A binder for this site on the BRO-N domain-containing protein from Staphylococcus faced a surface of mixed chemistry. Strands and helices brought aromatic and aliphatic side chains together with glutamates, a glutamine and a lysine. Covering the nonpolar groups could be favorable, but any polar group buried along with them would need a partner to replace the water it lost.

Target sequence: MIKQIFNDKEIRFIEKEDEYWAVAGDVAKVLGYSHTPHMTRLLDESEKAVHNVVTVKGKQNAVIILEIGIYEAIWNSRRDEAQEF

Starting binder, a 124-residue nanobody (VHH): QVQLVESGGGLVQPGGSLRLSCAASGFTSSIYAMGWFRQDPGKEREFVAALNWNLGFTAYADSVKGRFTISRDNAKNTLYLQMNNPKPEDTAVYYCARSRRGLALPKPSQYNYWGQGTQVTVSS

Structure prediction before any mutation:
């Protein structure tokens, strides 16, 4: 597990099948999405998965997204704020 | 025609400071990461720090957290490594690297372009 920092916020990355996947909840916090599903519902199925991650509360299933999904989430957040439902 | 050129290496005393620079030229991509790796003779390159150029995400090796700071000057296409409170174990050749992807990954194999390196020596 690899961690990256932006504005004192941590994004966890998990190596899976020779790719690095970000924990979607961490990305959503950094990008200002109020709820992680609002970010991830707009991403293609090939760009997201569910993975067991270790937290302070133990192992939990979390949505993970590919790097390309991060850039798409940024694009979606800049393109149209009215896209939230 | 793409180039990465490191500078700023040299001899530094423990507890001092040194700033490394890496000037990038000839690149046309807008999504990339840049980072610093270091290498002792006979060993593999060790991750030091990297950043996602466009988004500003950073990553640091545990051994340098709180002492080294990676930064960039977008106008000069230059990456920096500020080395505060260096220790003798920080002695190495430091390499600048650039990827074709935006993630600031700690694996050398994820970086496509490399500079020639600059020596940093921390006296004991």
């Amino acid at each position: 597990m690899i961690k990256q920092i932006f504005n004192d916020k941590e994004i966890r990355f998990i190596e899976k099948e020779d790719e690095y996947w970000a924990v979607a909840g961490d990305v959503a916090k950094v990008l200002g999405y109020s709820h992680t599903p609002h970010m991830t519902r707009l991403l293609d199925e090939s760009e997201k998965a569910v993975h067991n991650v270790v937290t302070v509360k133990g192992k939990q299933n979390a949505v993970i997204i590919l790097e390309i999904g991060i850039y798409e989430a940024i694009w979606n957040s800049r393109r149209d704020e009215a896209q939230e439902f | 025609q793409v180039q990465l050129v490191e500078s700023g290496g040299g001899l530094v005393q423990p507890g001092g400071s040194l700033r490394l620079s890496c000037a990038a030229s000839g690149f046309t991509s807008s999504i990339y990461a840049m980072g610093w790796f270091r290498q002792d003779p006979g060993k593999e390159r060790e991750f030091v720090a990297a950043l996602n150029w466009n988004l500003g995400f950073t990553a640091y090796a545990d051994s340098v957290k709180g002492r080294f700071t990676i930064s960039r000057d977008n106008a000069k296409n230059t990456l920096y490594l500020q080395m505060n409170n260096p220790k003798p174990e920080d002695t190495a050749v430091y390499y600048c690297a650039r990827s074709r992807r935006g993630l600031a990954l700690p694996k050398p194999s994820q970086y496509n372009y490399w500079g020639q390196g600059t020596q940093v020596t921390v006296s004991s």

All structures and effects on binding described here were computed by structure prediction, and none was measured. Residues were numbered sequentially along each chain, without an antibody numbering scheme. Each step made one or more substitutions in the current lead and was compared with it. The first lead was the starting nanobody, which could not be placed reliably on the target.

Step 1 combined I31V in CDR1, L55R in CDR2 and L103I in CDR3, and was predicted to bind worse. The substitutions shortened one nonpolar side chain, replaced another with a cation and moved the branch point of a third. Neither design had a reliable binding mode, so no contact could explain the difference, and the starting sequence remained the current lead.

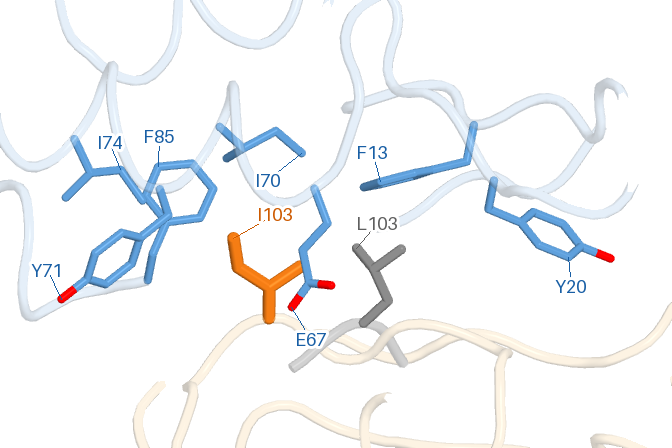
L103I near target F13, Y20, E67 and Y71, with the old side chain in gray, the new one in orange and target residues in blue. Only one of the repeated predictions is pictured each time, with dashes for its possible hydrogen bonds; a bond that most other predictions lack is treated as absent in the text.

In step 2, S109E in CDR3 was expected to leave affinity about the same. Replacing a small hydroxyl side chain with a carboxylate left the placement of the nanobody unresolved, and the substitution was not kept.

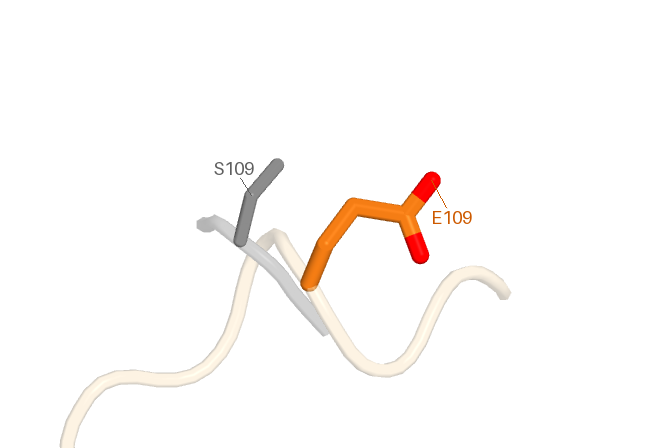
S109E, with no target residue close enough to be drawn.

Step 3, comprising I31L, G56R and L103M, was predicted to impair binding. Two nonpolar side chains changed shape, and a flexible CDR2 glycine gave way to a long, charged residue. With the complex still poorly defined, the loss could not be traced to any one of them, and all were discarded.

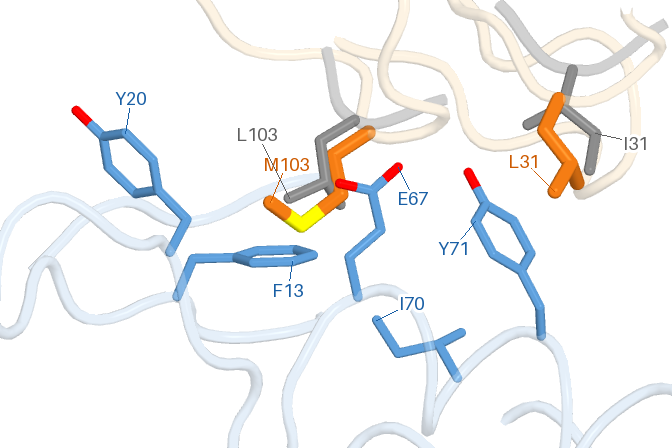
L103M and I31L with target F13, Y20, E67, I70 and Y71.

Together, T58I, G102P and L103I were expected to reduce affinity in step 4. This set removed a hydroxyl from CDR2 and, through proline, stiffened CDR3 and took away a backbone NH. No trustworthy complex emerged to show which change mattered, and the current lead was unchanged.

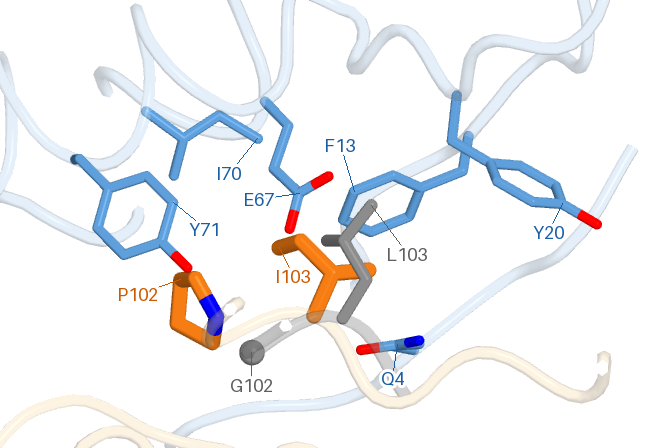
L103I and G102P with target Q4, F13, Y20, E67 and Y71.

For F57L in CDR2, step 5, little change in binding was predicted. An aromatic ring became a smaller aliphatic group, and the substitution was not retained. Because both designs lacked a dependable orientation, this was weak evidence about what the position would tolerate in a formed interface.

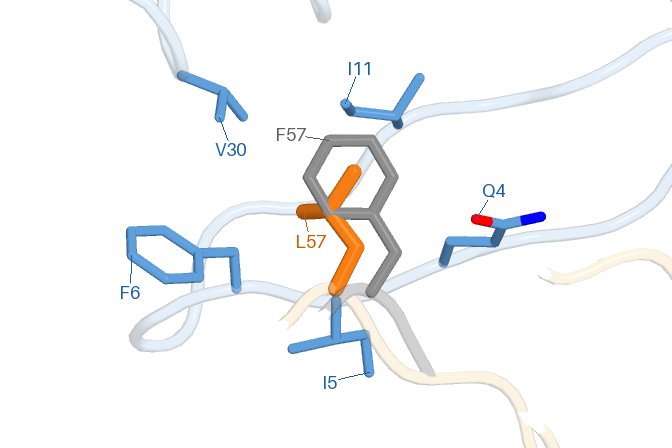
F57L with target Q4, I5, F6, I11 and V30.

Step 6 introduced L55R, T58E and A104P, which were predicted to destabilize the complex. CDR2 gained two charges and CDR3 a backbone constraint, but the binding mode stayed uncertain and all were dropped. L55R had now appeared in two unfavorable sets, though never by itself.

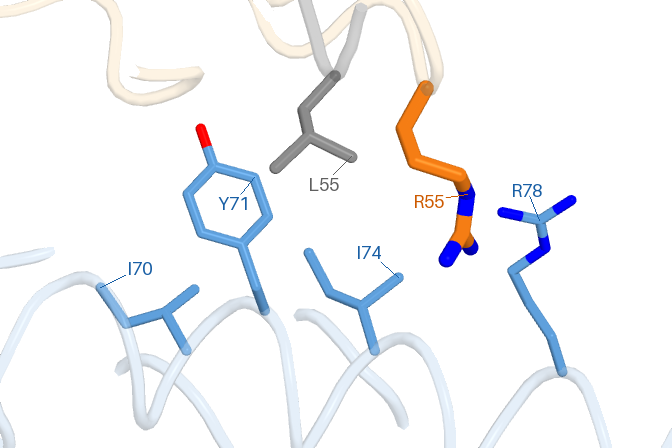
L55R with target I70, Y71, I74 and R78.

L105Y in CDR3, step 7, was predicted to bind about as well as the current lead. The larger, partly polar ring did not settle the nanobody in any definite position, and leucine was kept.

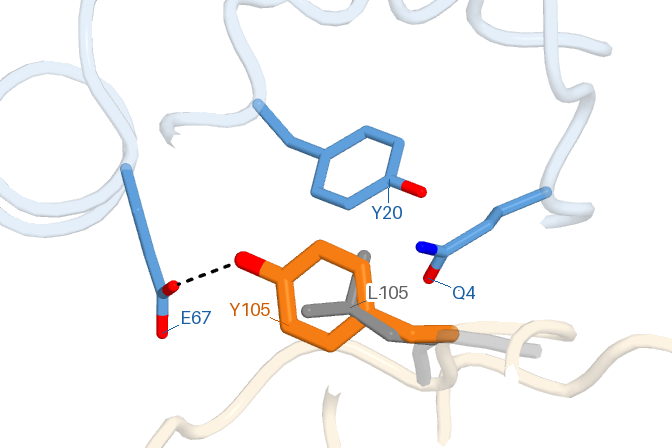
L105Y with target Q4, Y20 and E67.

In step 8, N54L in CDR2 was expected to enhance affinity. The nanobody now adopted a credible binding mode, with its L54 resting against the helical target residue Y71. Leucine is close to asparagine in size but has no amide to desolvate, which probably made it a better cover for an aromatic ring. This variant became the current lead.

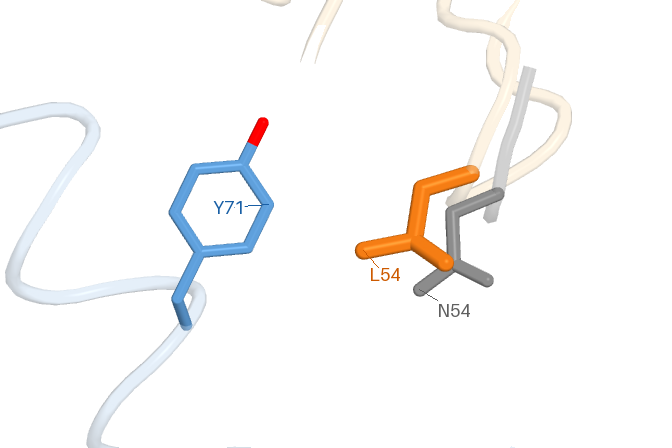
N54L with target Y71.

Step 9, G102Q in CDR3, was predicted to impair binding severely. The backbone of binder G102 had formed a hydrogen bond to target E67, whereas the glutamine variant could no longer be positioned with confidence. Such a close backbone approach may have left no room for a side chain, or required a conformation accessible mainly to glycine. G102 was retained.

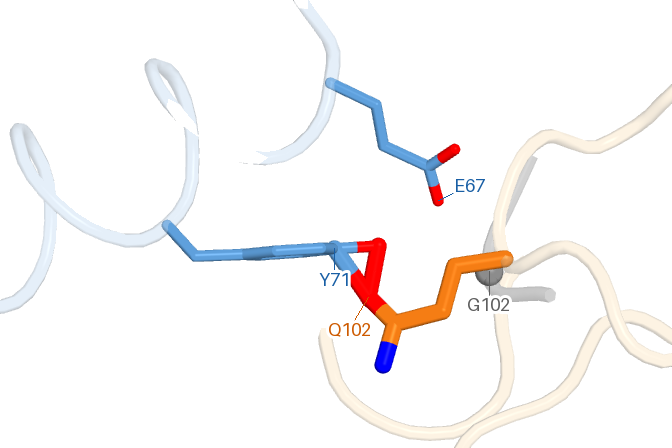
G102Q with target E67 and Y71.

With L55A in CDR2, step 10, the nanobody was predicted to bind far better. Leucine had lain against target Y71, I74 and F85, while alanine only grazed F6, Y71 and I74, and a salt bridge from binder K107 to target E15 was also lost. These reduced contacts did not account for the gain. One possibility was that leucine had propped the loop away from its best fit and that a methyl group let it settle. The variant, carrying N54L and L55A, became the current lead.

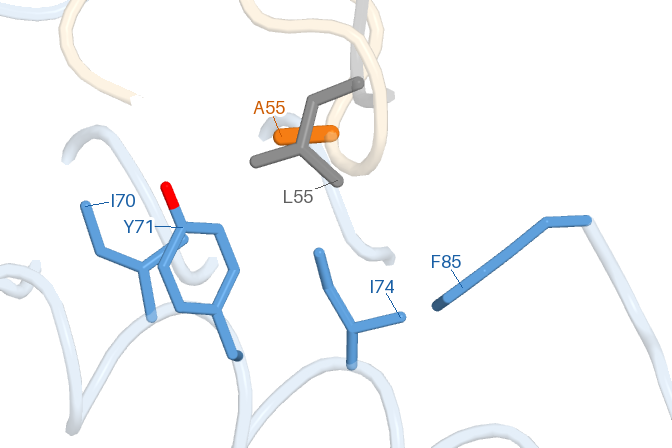
L55A with target I70, Y71, I74 and F85.

L103F in CDR3, step 11, was expected to reduce affinity sharply. Binder L103 had nestled against target F13, Y20 and E67, and with phenylalanine no reliable complex was obtained. A ring might seem suited to aromatic neighbors, but its rigid bulk was apparently not accommodated with the loops as they then stood. The current lead kept leucine.

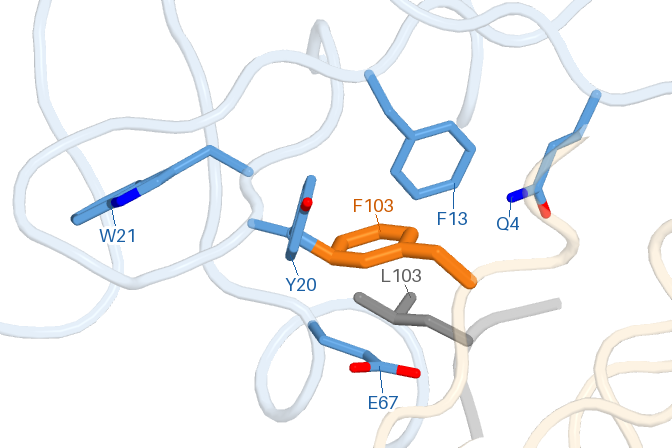
L103F with target Q4, F13, Y20, W21 and E67.

Step 12 made G56Y in CDR2 and was predicted to destabilize the complex greatly. Glycine had made only glancing contact with target I5 and F6, and the tyrosine variant lost its defined placement. The ring may have crowded the target strand, or the loop may have depended on the backbone freedom of glycine. The substitution was rejected.

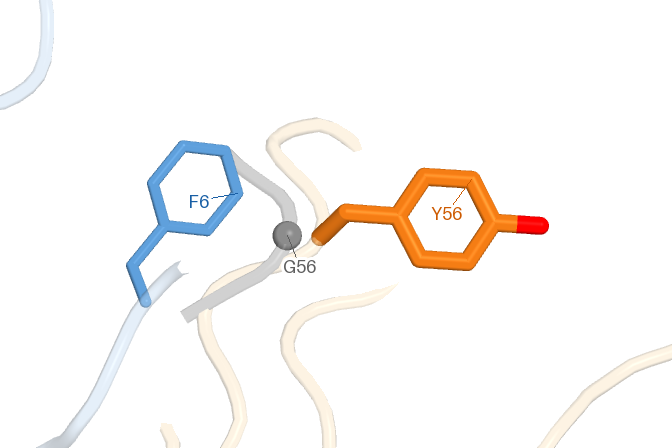
G56Y with target F6.

For A55V, step 13, much worse binding was predicted. Valine pressed against target Y71 and I74, which alanine had only brushed, while binder F57 lost its contacts with target Q4 and V30. Like leucine before it, valine touched the helix more fully yet fared worse than alanine, suggesting that bulk here displaced the rest of CDR2. A55 stayed.

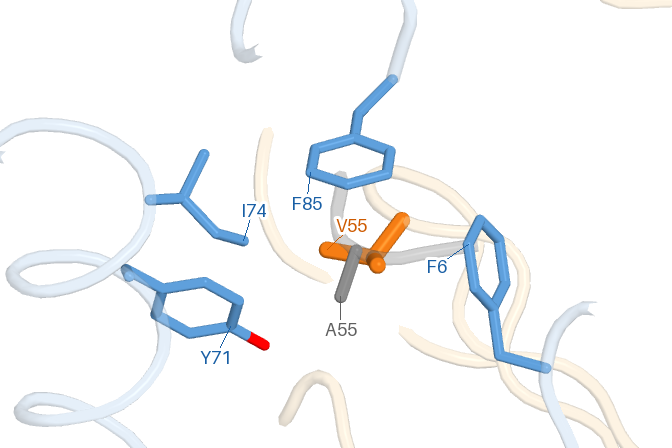
A55V with target F6, Y71, I74 and F85.

The combination of A55L, R101P and L103F in step 14 was expected to reduce affinity by a wide margin. It restored the bulky residue at position 55, crowded the space beside target F13 and Y20, and removed the binder arginine that had formed salt bridges with target E19 and E67. No dependable binding mode remained, and the set was discarded. The other two substitutions were already disfavored individually, so the cost of R101P could not be separated.

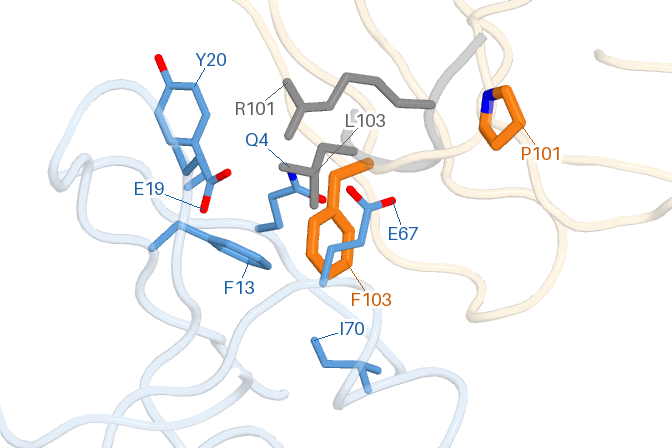
L103F and R101P with target Q4, F13, E19, Y20 and E67.

In step 15, A59I, L103F and S109E were predicted to impair binding heavily. Binder A59 in CDR2 had lightly contacted target K3 and Q4, and S109 had made no persistent contact. The variant could not be placed reliably, as with L103F alone, so the two accompanying changes evidently did not compensate for the ring. The current lead stood.

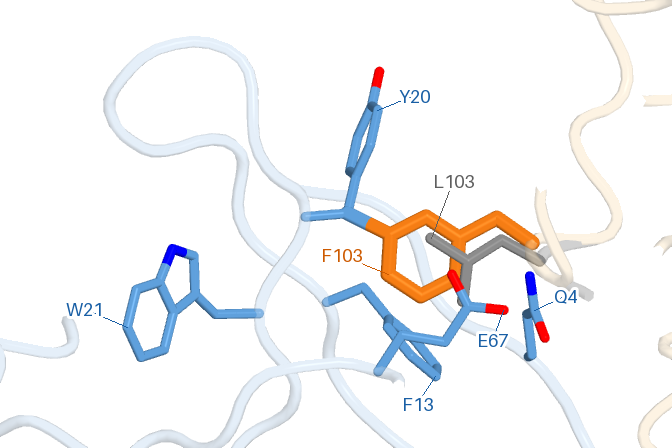
L103F with target Q4, F13, Y20, W21 and E67.

Step 16 brought together A59I, L103F and L105S, and was predicted to stabilize the complex. Binder F103 lay against target I2 and Q4 as well as F13 and Y20, and its backbone formed a hydrogen bond to E67. I59 skimmed target I2, K3 and Q4, little more than alanine had done. S105 gave up the contact that leucine had made with Y20, and binder F57 no longer reached target Q4 or V30.

Every earlier variant with F103 had retained L105, and positions 103 and 105 both bordered target Y20. Shrinking residue 105 may therefore have made room for the ring. This remained an inference, since L105S was never tried alone and the comparison with step 15 also differed at position 109. All three substitutions were carried into the current lead.

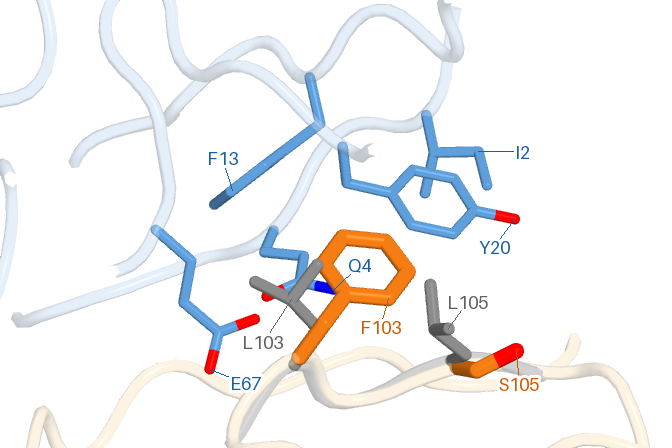
L103F and L105S with target I2, Q4, F13, Y20 and E67.

The variant with F57Y, F103L and K107S, step 17, was predicted to bind far worse. Binder F57 had occupied a nonpolar patch formed by target F6, I11, F13 and I70, F103 had spanned I2, Q4, F13 and Y20, and K107 had only approached E15 and Y20. With both phenylalanines altered, the binding mode became uncertain. The loss could not be apportioned among the substitutions, and none was kept.

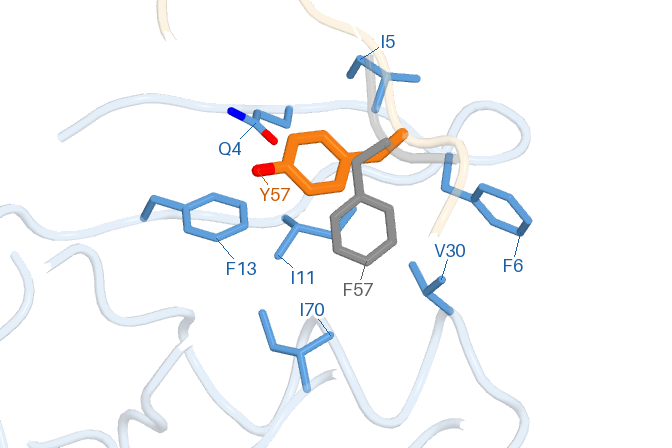
F57Y, with the variant laid onto the pose of the earlier design, beside target F6, I11, F13 and I70.

N52S in CDR2, step 18, was expected to reduce affinity substantially. Asparagine had formed a hydrogen bond to target Y71, and the shorter serine made only marginal contact with it, probably lacking the reach. Binder F57 regained contact with target Q4, and binder R101 formed a hydrogen bond to the backbone of target D18, but these did not offset the change. N52 was retained.

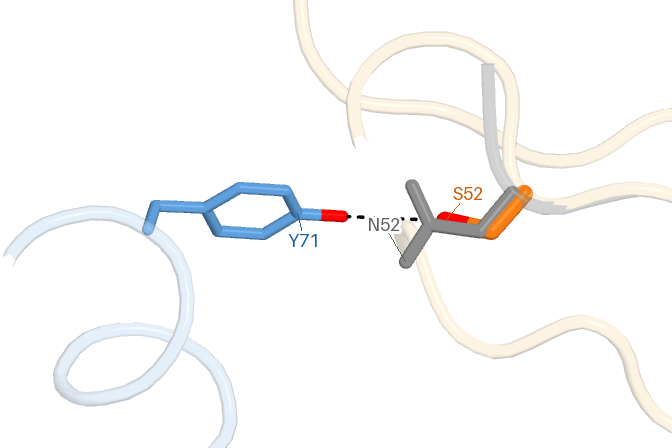
N52S with target Y71.

In step 19, F57Y alone was predicted to destabilize the complex strongly. Tyrosine kept the contacts with target F6 and F13 and added Q4, but lost I11 and I70. Its hydroxyl was probably ill suited to the nonpolar floor of this patch and shifted the ring away. New hydrogen bonds from binder N52 to target E67 and from binder R101 to the backbone of target D18 did not compensate, so F57 stayed. This substitution could by itself have explained the result of step 17.

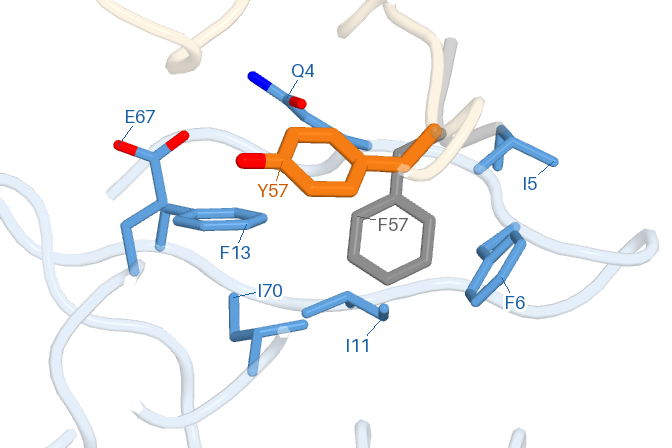
F57Y with target Q4, F6, I11, F13, E67 and I70.

The best design overall was that of step 16, which carried N54L, L55A, A59I, L103F and L105S. It was predicted to bind far better than the starting nanobody, and its interface was modelled with confidence.

Final sequence: QVQLVESGGGLVQPGGSLRLSCAASGFTSSIYAMGWFRQDPGKEREFVAALNWLAGFTIYADSVKGRFTISRDNAKNTLYLQMNNPKPEDTAVYYCARSRRGFASPKPSQYNYWGQGTQVTVSS

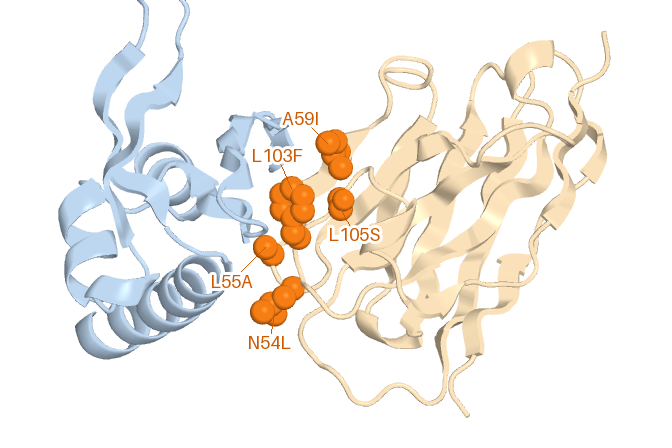
The whole final complex, with the target in pale blue, the binder in pale orange and side chains that differ from the start as orange spheres.

Taken together, the predictions favored a binder that set two phenylalanines against the nonpolar parts of the target. F57 covered target F6, I11, F13 and I70, where an added hydroxyl was disfavored. F103 covered target I2, Q4, F13 and Y20, but was favorable only in the design that also had S105 and I59. Target Y71 was best met by nonpolar side chains at binder positions 31 and 54, together with a hydrogen bond from N52 that serine could not replace.

Much of the remaining polar recognition used the backbone. Binder T58 formed hydrogen bonds with the main chain of target I5, the main chain of binder A104 bonded to target Q4, and those of G102 and F103 bonded to target E67. Binder R101 added a salt bridge to target E19 and P106 lay against target I2, although none of T58, R101, A104 and P106 was tested by a single substitution. The predictions also favored keeping the residues beside the two rings small, with alanine at 55 and glycine at 56 and 102. Larger side chains at these positions were the changes to avoid, even where they made more contact with the target.